The target was a fimbrial protein from Enterobacteriaceae: MNYRTLLRIVAGGLYMLISGTACSSGNGVEIDVSGTVVASGCDVSSTSQSVPVGDFSSATFKSVNDTSAEKELPITLTNCSSDISGAAVTFSGTADADNADLLALSDTSGTGGMASGVGIEILDPNKKPVALNSLSDEIPLTAGDNALTFYLRYKATQIPVSPGNASSIMYFDLVYQ

The starting antibody Fv, with heavy (HC) and light (LC) chains each numbered sequentially: VH: QVQLVQSGAEVKKPGSSVKVSCKASGYTLSIDSMHWVRQAPGQGLEWMGWIVTRVGEKQYNEKFKGRVTITADKSTSTAYMELSSLRSEDTAVYYCARRKNYLGYWGQGTTVTVSS VL: DIQMTQSPSSLSASVGDRVTITCKASQNIDYSLAWYQQKPGKAPKSLISSASYLQSGVPSRFSGSGSGTDFTLTISSLQPEDFATYFCQQSYSGTFTFGQGTKVEIK

Computed backbone of the complex, before any changes:
Amino acid sequence: MNYRTLLRIVAGGLYMLISGTACSSGNGVEIDVSGTVVASGCDVSSTSQSVPVGDFSSATFKSVNDTSAEKELPITLTNCSSDISGAAVTFSGTADADNADLLALSDTSGTGGMASGVGIEILDPNKKPVALNSLSDEIPLTAGDNALTFYLRYKATQIPVSPGNASSIMYFDLVYQ
Amino acid sequence: QVQLVQSGAEVKKPGSSVKVSCKASGYTLSIDSMHWVRQAPGQGLEWMGWIVTRVGEKQYNEKFKGRVTITADKSTSTAYMELSSLRSEDTAVYYCARRKNYLGYWGQGTTVTVSS
Amino acid sequence: DIQMTQSPSSLSASVGDRVTITCKASQNIDYSLAWYQQKPGKAPKSLISSASYLQSGVPSRFSGSGSGTDFTLTISSLQPEDFATYFCQQSYSGTFTFGQGTKVEIK
Repeated sequence: MNYRTLLRIVAGGLYMLISGTACSSGNGVEIDVSGTVVASGCDVSSTSQSVPVGDFSSATFKSVNDTSAEKELPITLTNCSSDISGAAVTFSGTADADNADLLALSDTSGTGGMASGVGIEILDPNKKPVALNSLSDEIPLTAGDNALTFYLRYKATQIPVSPGNASSIMYFDLVYQ
Repeated sequence: QVQLVQSGAEVKKPGSSVKVSCKASGYTLSIDSMHWVRQAPGQGLEWMGWIVTRVGEKQYNEKFKGRVTITADKSTSTAYMELSSLRSEDTAVYYCARRKNYLGYWGQGTTVTVSS
Repeated sequence: DIQMTQSPSSLSASVGDRVTITCKASQNIDYSLAWYQQKPGKAPKSLISSASYLQSGVPSRFSGSGSGTDFTLTISSLQPEDFATYFCQQSYSGTFTFGQGTKVEIK
């Protein structure tokens, strides 16, 4: 039986400013939700993705820190306020035991057969590495709609790399500027 | 602007505890990967630990095992570092730092003096 | 833990000199290295991330190079405001160790 070669990246949610609701201030028994709500920010139109990074051969990885081909991870932001000029992104997850900048693989399907000796590296739209559990550099945004393309790739953390399923879960959060 | 504002200087006796606060302003809740670093007078930088609240993970420098506790309160955008069983060698400036590819945002530092 | 060893521990140089500071990691850390500048009484300031990426607002006379175990911070033409202590720091492991620092004094 062939491997499930799906890499699942679950965008666990967008954490906006506290109480980013649209409710306006009210009278009487209403709760004033709009009192300190900042209208700046964007809507996130993609909340969950599976990113099929593909199969790989252990022969592809000859040394620690060798990398696979890149796969796109698009993040689409809509209705961005004209007040913002950029955003930084934090990708959060369980760090690889050998390289804390990398996302560890996890058995999201529960079927076993996981690859070993690799973690998942994140690159920003300029192909610059983005460490896990760290703010990225600011990415320029324009009012309205923005399409941000990040990239994922495998990176060897041990040699030899053992082939197998390569899945994981990571979350992202935006910080607007 | 992102700013990290720390609590004021403290003078402590040996054996007591200190709790330093670090309030983030100028950005939303994401206090993921907040670090604590200290510097004794005339010495280098010493990493103490970090917290990533999004996934519920912490790590501490083994040197401080059992004496350091790092916490965060998302509702107030405030991180805390508590160091117990203080000794004179714990006299230092304590910094909070937010990870941005590197430790890109630093608090102003909190001087903790432990004197007999 | 990954040990970070800086060289030299201190140096004296004149304005206009080229200054080189090295940092050696006890294991391969790829490019996961940052450089900081600290002036007396101040918090550290980041200069370079990912071994070679100059941070916004940092003068172009600063540069970083290296990967794996050997890294270099270079100041191409030392200025009076560059007297400070410089630290490297690895972000490869979860323990984020610093080098011991290099004090740069202006003659």

All structures and binding changes here were computed rather than measured, with each outcome reflecting how a structure prediction model rated that mutant's interface.

## Mutant 1: LC 91

LC Ser91, which only grazed target Ala100 and Asp101, was changed to Tyr. The mutant came out far behind the starting baseline in the prediction. It could not be placed reliably on the target, perhaps because a ring needs more room than this position offers.

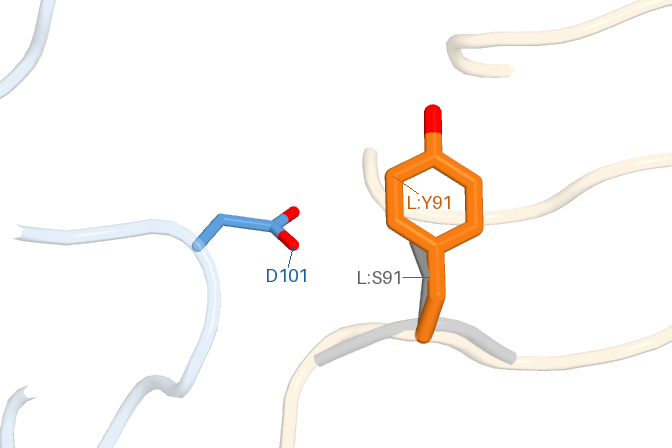
LC Ser91 to Tyr on the earlier pose, with the old side chain gray, the new one orange and target Asp101 blue. Dashes in these pictures mark polar contacts in a single prediction; the text follows the consensus of the predictions, so the two can differ.

## Mutant 2: HC 32

HC Asp32 to Ser replaced an acid that rested on target Thr90, close to Asp173. The modelled interaction got stronger, and this became the baseline. The serine lay against target Ser134, while HC Ile31 gained a backbone hydrogen bond to Thr90 and contact with Val175. Relief of repulsion between the aspartates is the likely reason.

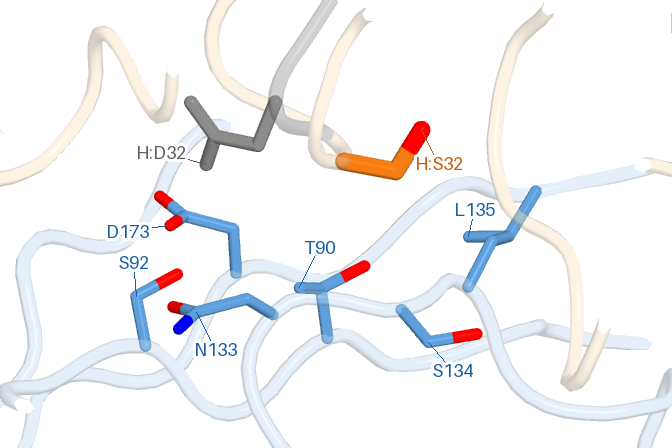
HC Asp32 to Ser, with target Thr90, Ser134 and Asp173.

## Mutant 3: HC 102, LC 53 and 92

This combined HC Tyr102 to Phe, LC Tyr53 to His and LC Tyr92 to Leu. The first tyrosine had no lasting target contact, the second touched Lys128, and the third engaged Asn65, Asn99 and Ala100. The combination greatly underperformed the baseline in silico. Histidine scarcely reached target Lys128 and leucine lost the Asn65 hydrogen bond, so either LC mutation could have contributed.

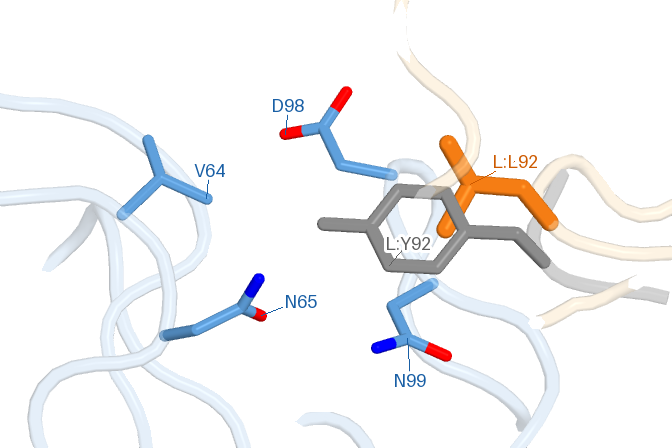
LC Tyr92 to Leu, with target Asn65 and Asn99.

## Mutant 4: HC 26, 58 and 101

HC Gly26 to Tyr and HC Lys58 to Ile, at positions without steady target contacts, accompanied HC Asn101 to Gln. The asparagine had hydrogen-bonded to target Ser134, Leu135 and Asp137. This mutant was superior by the score, and all three mutations were kept. Glutamine retained the backbone-mediated bonds to Ser134 and Leu135 but lost Asp137, while the tyrosine brushed target Thr36. These contacts do not explain the gain.

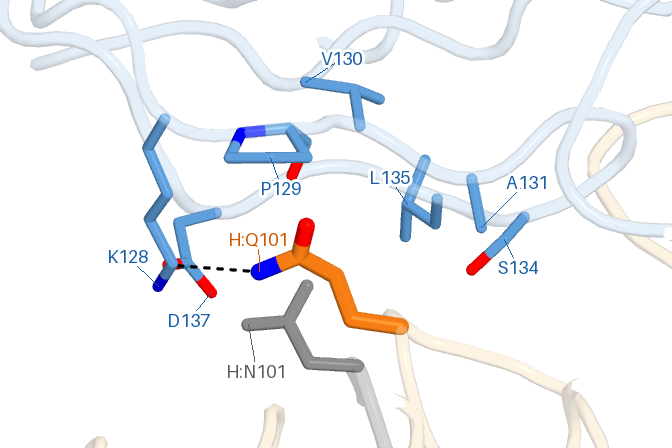
HC Asn101 to Gln, with target Ser134, Leu135 and Asp137.

## Mutant 5: HC 27 and 102, LC 31

The mutations were HC Tyr27 to Glu, HC Tyr102 to Arg and LC Tyr31 to Leu. HC Tyr27 had touched target Leu135, Val175 and Gln177, while LC Tyr31 hydrogen-bonded to Glu121 and Lys155. By the model, binding became far less likely. All those contacts vanished, and the arginine found no partner. Glutamate probably suited the hydrophobic patch poorly, and leucine lacks tyrosine's hydroxyl.

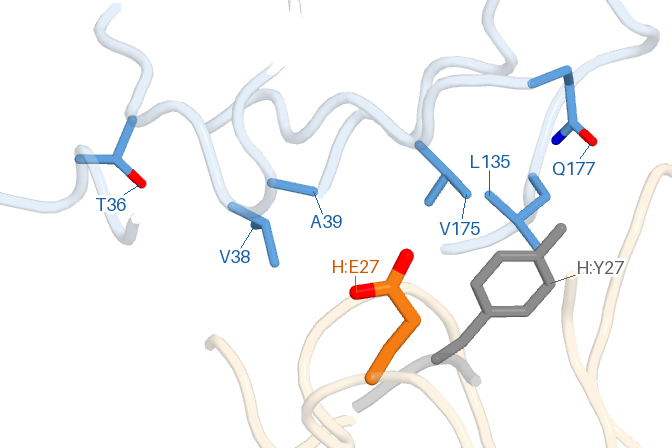
HC Tyr27 to Glu, with target Leu135, Val175 and Gln177.

## Mutant 6: HC 54 and 102, LC 30

HC Arg54 to Phe came with HC Tyr102 to Asn and LC Asp30 to Arg. HC Arg54 had formed salt bridges with the target's Asp32 and Asp173, and LC Asp30 with its Lys155. The modelled interaction got much weaker, and no dependable arrangement emerged. Removing one paired charge and reversing another plausibly spoiled the electrostatic match.

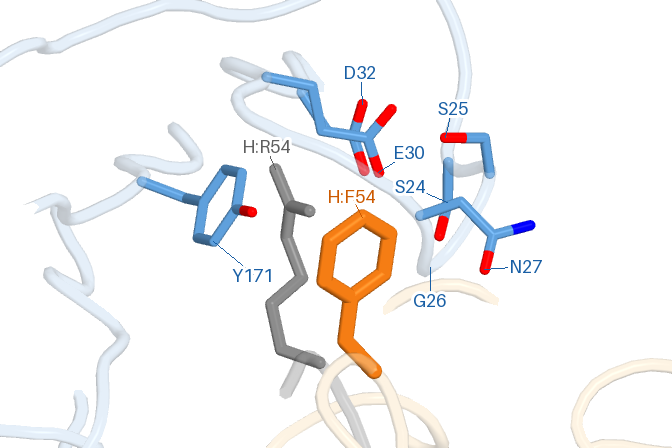
HC Arg54 to Phe on the earlier pose, with target Asp32 and Tyr171.

## Mutant 7: HC 54, LC 92

HC Arg54 to His altered the same salt-bridging residue, and LC Tyr92 to Gln altered a hydrogen-bond partner of target Asn65 and Ala100. The pair was inferior to the baseline by the score. Histidine touched target Arg4, Ser92 and Tyr171 but, being shorter and mostly neutral, made no salt bridge. Glutamine kept only the contact with target Asn99. Either loss may have mattered.

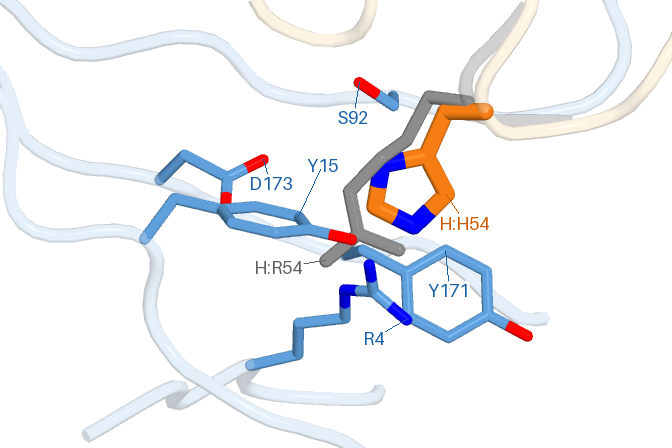
HC Arg54 to His, with the old binder laid onto the new pose near target Arg4, Tyr171 and Asp173.

## Mutant 8: HC 99

HC Arg99 to Lys preserved the charge of a residue that paired with target Asp101 and contacted Ser134 and Leu135. It underperformed in silico. Lysine kept those interactions, although neighbouring HC Lys100 lost touch with target Ser136. Arginine's broader, flat tip may position the loop better, but the contacts offer little explanation.

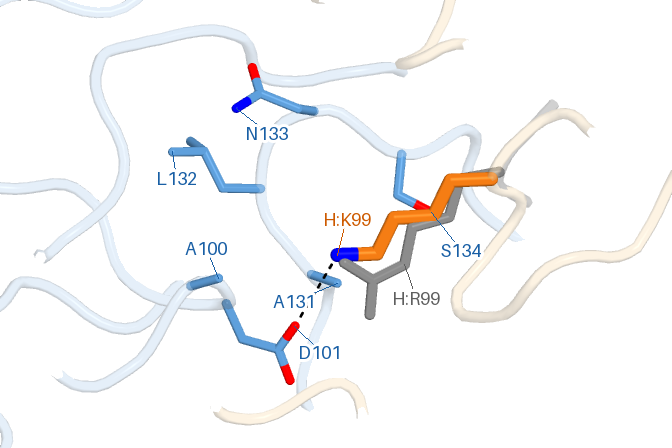
HC Arg99 to Lys, with target Asp101 and Ser134.

## Mutant 9: HC 57, LC 93

HC Glu57 to Gln was paired with LC Ser93 to Gly. The glutamate had hydrogen-bonded to target Thr94, and the serine skimmed Asp98 and Ala100. This mutant came out ahead in the prediction and became the baseline. Glutamine bonded to the backbone of target Ala95, glycine to that of Ala100, and HC Arg54 to Ser92. These hydrogen bonds apparently outweighed some lost packing at HC Tyr27 and HC Val55, though neither mutation was tested alone.

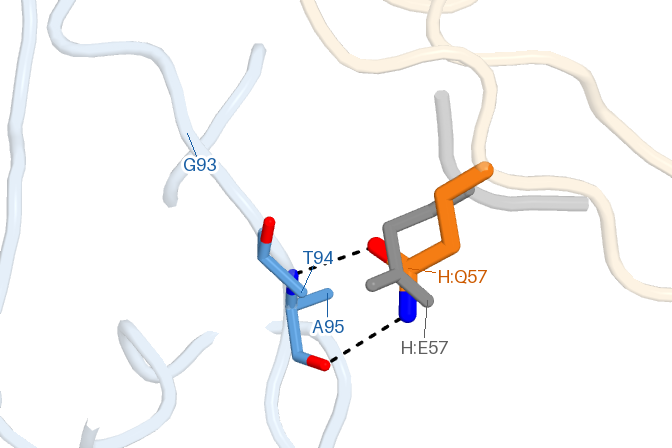
HC Glu57 to Gln, with the old binder laid onto the new pose near target Thr94 and Ala95.

## Mutant 10: HC 27, 33 and 54

HC Tyr27 to Gly, HC Ser33 to Pro and HC Arg54 to Lys changed partners of target Val175, Asn133 and Asp173, respectively. The result was far inferior by the score. Lysine held the salt bridge but sat near the like-charged target Arg4. Glycine lost Val175, and proline, lacking both an amide hydrogen and a hydroxyl, lost the hydrogen bonds to Asn133. Each change could have carried a cost.

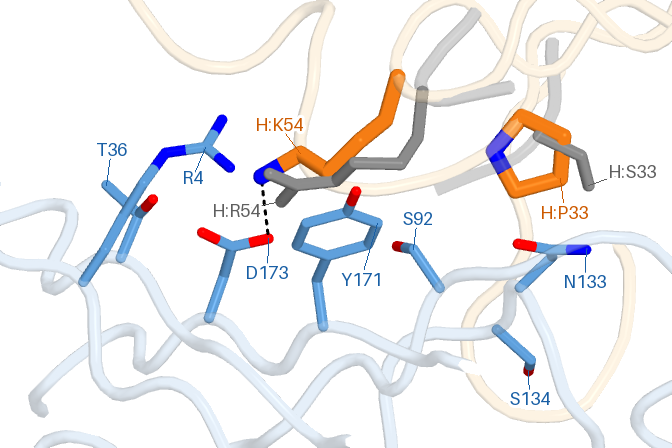
HC Arg54 to Lys and HC Ser33 to Pro, with target Arg4, Asn133 and Asp173.

## Mutant 11: HC 31 and 57

Here HC Ile31 to Leu joined HC Gln57 to Leu. The isoleucine had nestled against target Leu135, Asp173 and Val175, and the glutamine bonded to Ala95. The mutant fell far behind in the prediction. HC Leu31 kept most contacts except Asp173, whereas HC Leu57 hardly reached the target. Losing the Ala95 hydrogen bond, along with those to target Ser92 and Ala100 elsewhere, probably contributed.

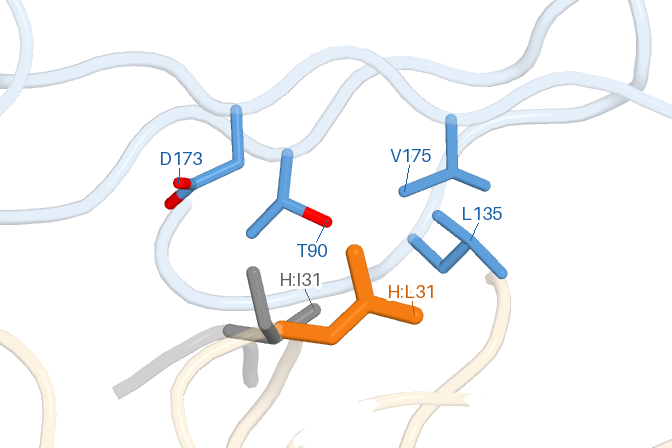
HC Ile31 to Leu, with target Leu135, Asp173 and Val175.

## Mutant 12: HC 26 and 30, LC 93

HC Tyr26 to Ser and HC Ser30 to Lys, both out of steady contact, came with LC Gly93 to Ala, at a residue bonded to target Ala100. This design was less likely to bind than the baseline, by the model. Alanine kept the backbone bond and added contact with target Asn99, leaving the decline unexplained.

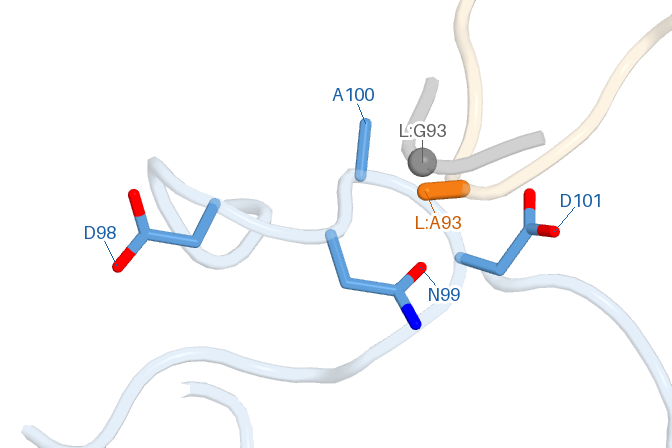
LC Gly93 to Ala, with target Asn99 and Ala100.

## Mutant 13: HC 32 and 50

HC Ser32 to Tyr and HC Trp50 to Arg replaced residues lying against target Ser134 and Ala100, respectively. The modelled interaction weakened sharply. Tyrosine met target Leu135 instead, arginine made only glancing contacts, and HC Ile31 lost its bond to Thr90. Crowding by the new ring or loss of tryptophan's packing could be responsible.

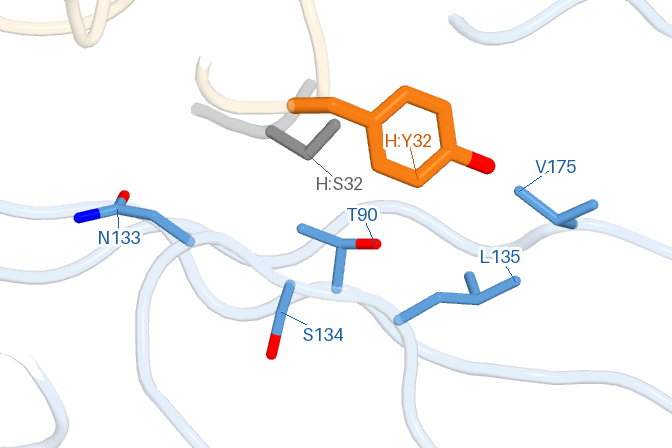
HC Ser32 to Tyr, with target Thr90, Ser134 and Leu135.

## Mutant 14: LC 94

LC Gly94, in light contact with target Asn99, Ala100 and Asp101, was changed to Tyr. In silico, it underperformed the baseline. The ring reached target Asp96 and Ala97, but LC Gly93 lost its bond to Ala100 and HC Arg54 its bond to Ser92. Glycine may permit a loop shape worth more than the added packing.

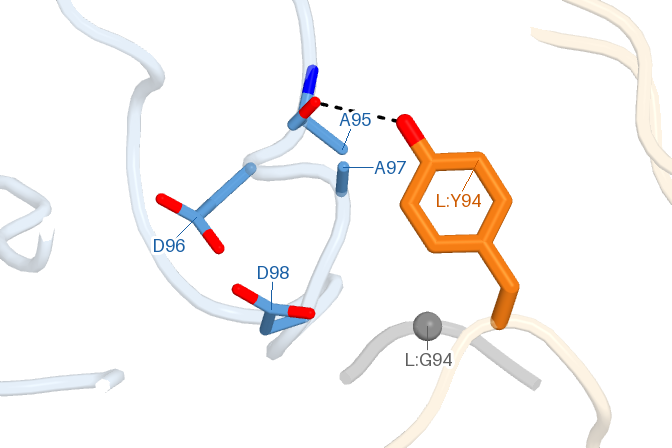
LC Gly94 to Tyr, with the old binder laid onto the new pose near target Asp96 and Ala97.

## Mutant 15: HC 54 and 100

HC Arg54 to Lys was combined with HC Lys100 to Tyr. The arginine had engaged target Ser92, Tyr171 and Asp173, and HC Lys100 touched Leu135. The prediction came out about level, so the baseline stayed. HC Lys54 kept the salt bridge without the Ser92 hydrogen bond, and tyrosine added a bond to the backbone of target Ser136. A positive charge may suffice at HC 54, unless the tyrosine masked a loss.

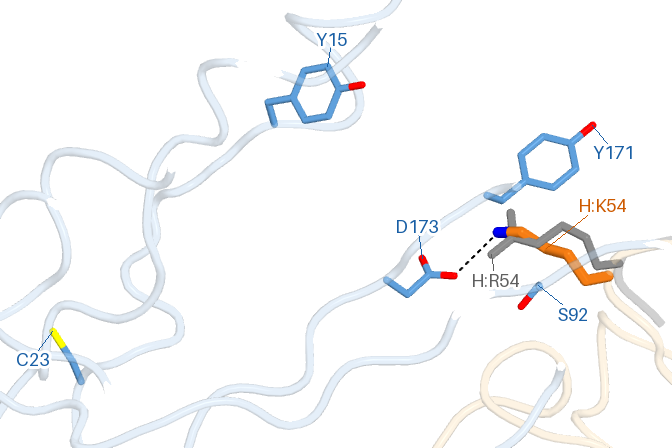
HC Arg54 to Lys, with target Ser92, Tyr171 and Asp173.

## Mutant 16: LC 93

LC Gly93 to Trp put a large ring on the residue whose backbone bonded to target Ala100. The modelled interaction was essentially unchanged, and the mutation was not kept. Tryptophan preserved that bond and reached target Val64, Asn65, Asp98, Asn99 and Thr157. There appeared to be room for bulk, but no net reward for it.

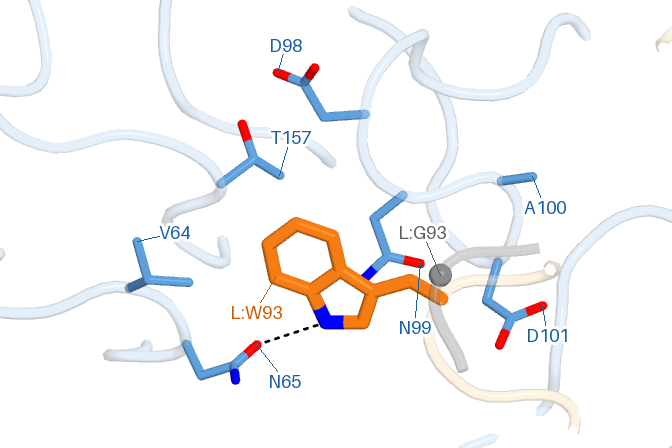
LC Gly93 to Trp, with target Asn65, Ala100 and Thr157.

## What the predictions favored

The best design overall was mutant 9: VH: QVQLVQSGAEVKKPGSSVKVSCKASYYTLSISSMHWVRQAPGQGLEWMGWIVTRVGQIQYNEKFKGRVTITADKSTSTAYMELSSLRSEDTAVYYCARRKQYLGYWGQGTTVTVSS VL: DIQMTQSPSSLSASVGDRVTITCKASQNIDYSLAWYQQKPGKAPKSLISSASYLQSGVPSRFSGSGSGTDFTLTISSLQPEDFATYFCQQSYGGTFTFGQGTKVEIK

It carried HC Gly26 to Tyr, HC Asp32 to Ser, HC Glu57 to Gln, HC Lys58 to Ile, HC Asn101 to Gln and LC Ser93 to Gly. It far outperformed the start in silico, with a confidently predicted interface.

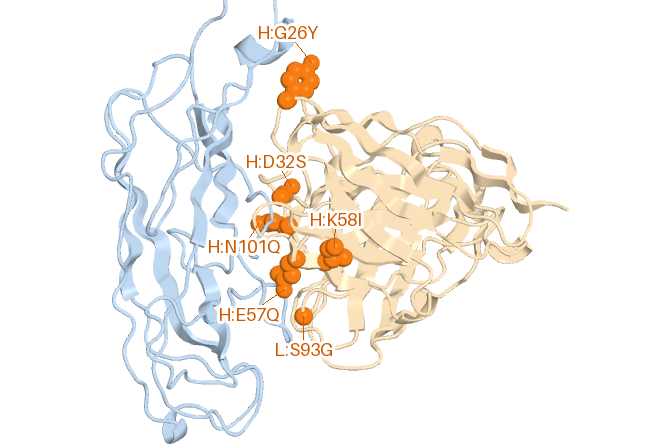
The final complex, with the target pale blue, the binder pale orange and the mutated side chains as orange spheres.

The predictions favored positive residues facing the target's acids: Arg, or possibly Lys, at HC 54 for Asp173, and Arg at HC 99 for Asp101. At HC 32 they preferred a small, neutral serine, the only gain traceable to a single mutation. HC Tyr27 and HC Ile31 supplied hydrophobic cover for target Val175, while HC Trp50, LC Tyr53 and LC Tyr92 provided aromatic partners for Ala100, Lys128 and Asn65. Hydrogen bonds to the target's backbone came from HC Ser33, HC Gln57, HC Arg99, HC Gln101 and LC Gly93.

The model disfavored an acid at HC 32, Lys at HC 99, and Tyr at LC 91 or 94. Less certainly, because the mutations came in groups, it also disfavored neutralizing HC 54, placing Pro at HC 33 or Leu at HC 57, and stripping away the contacting aromatics.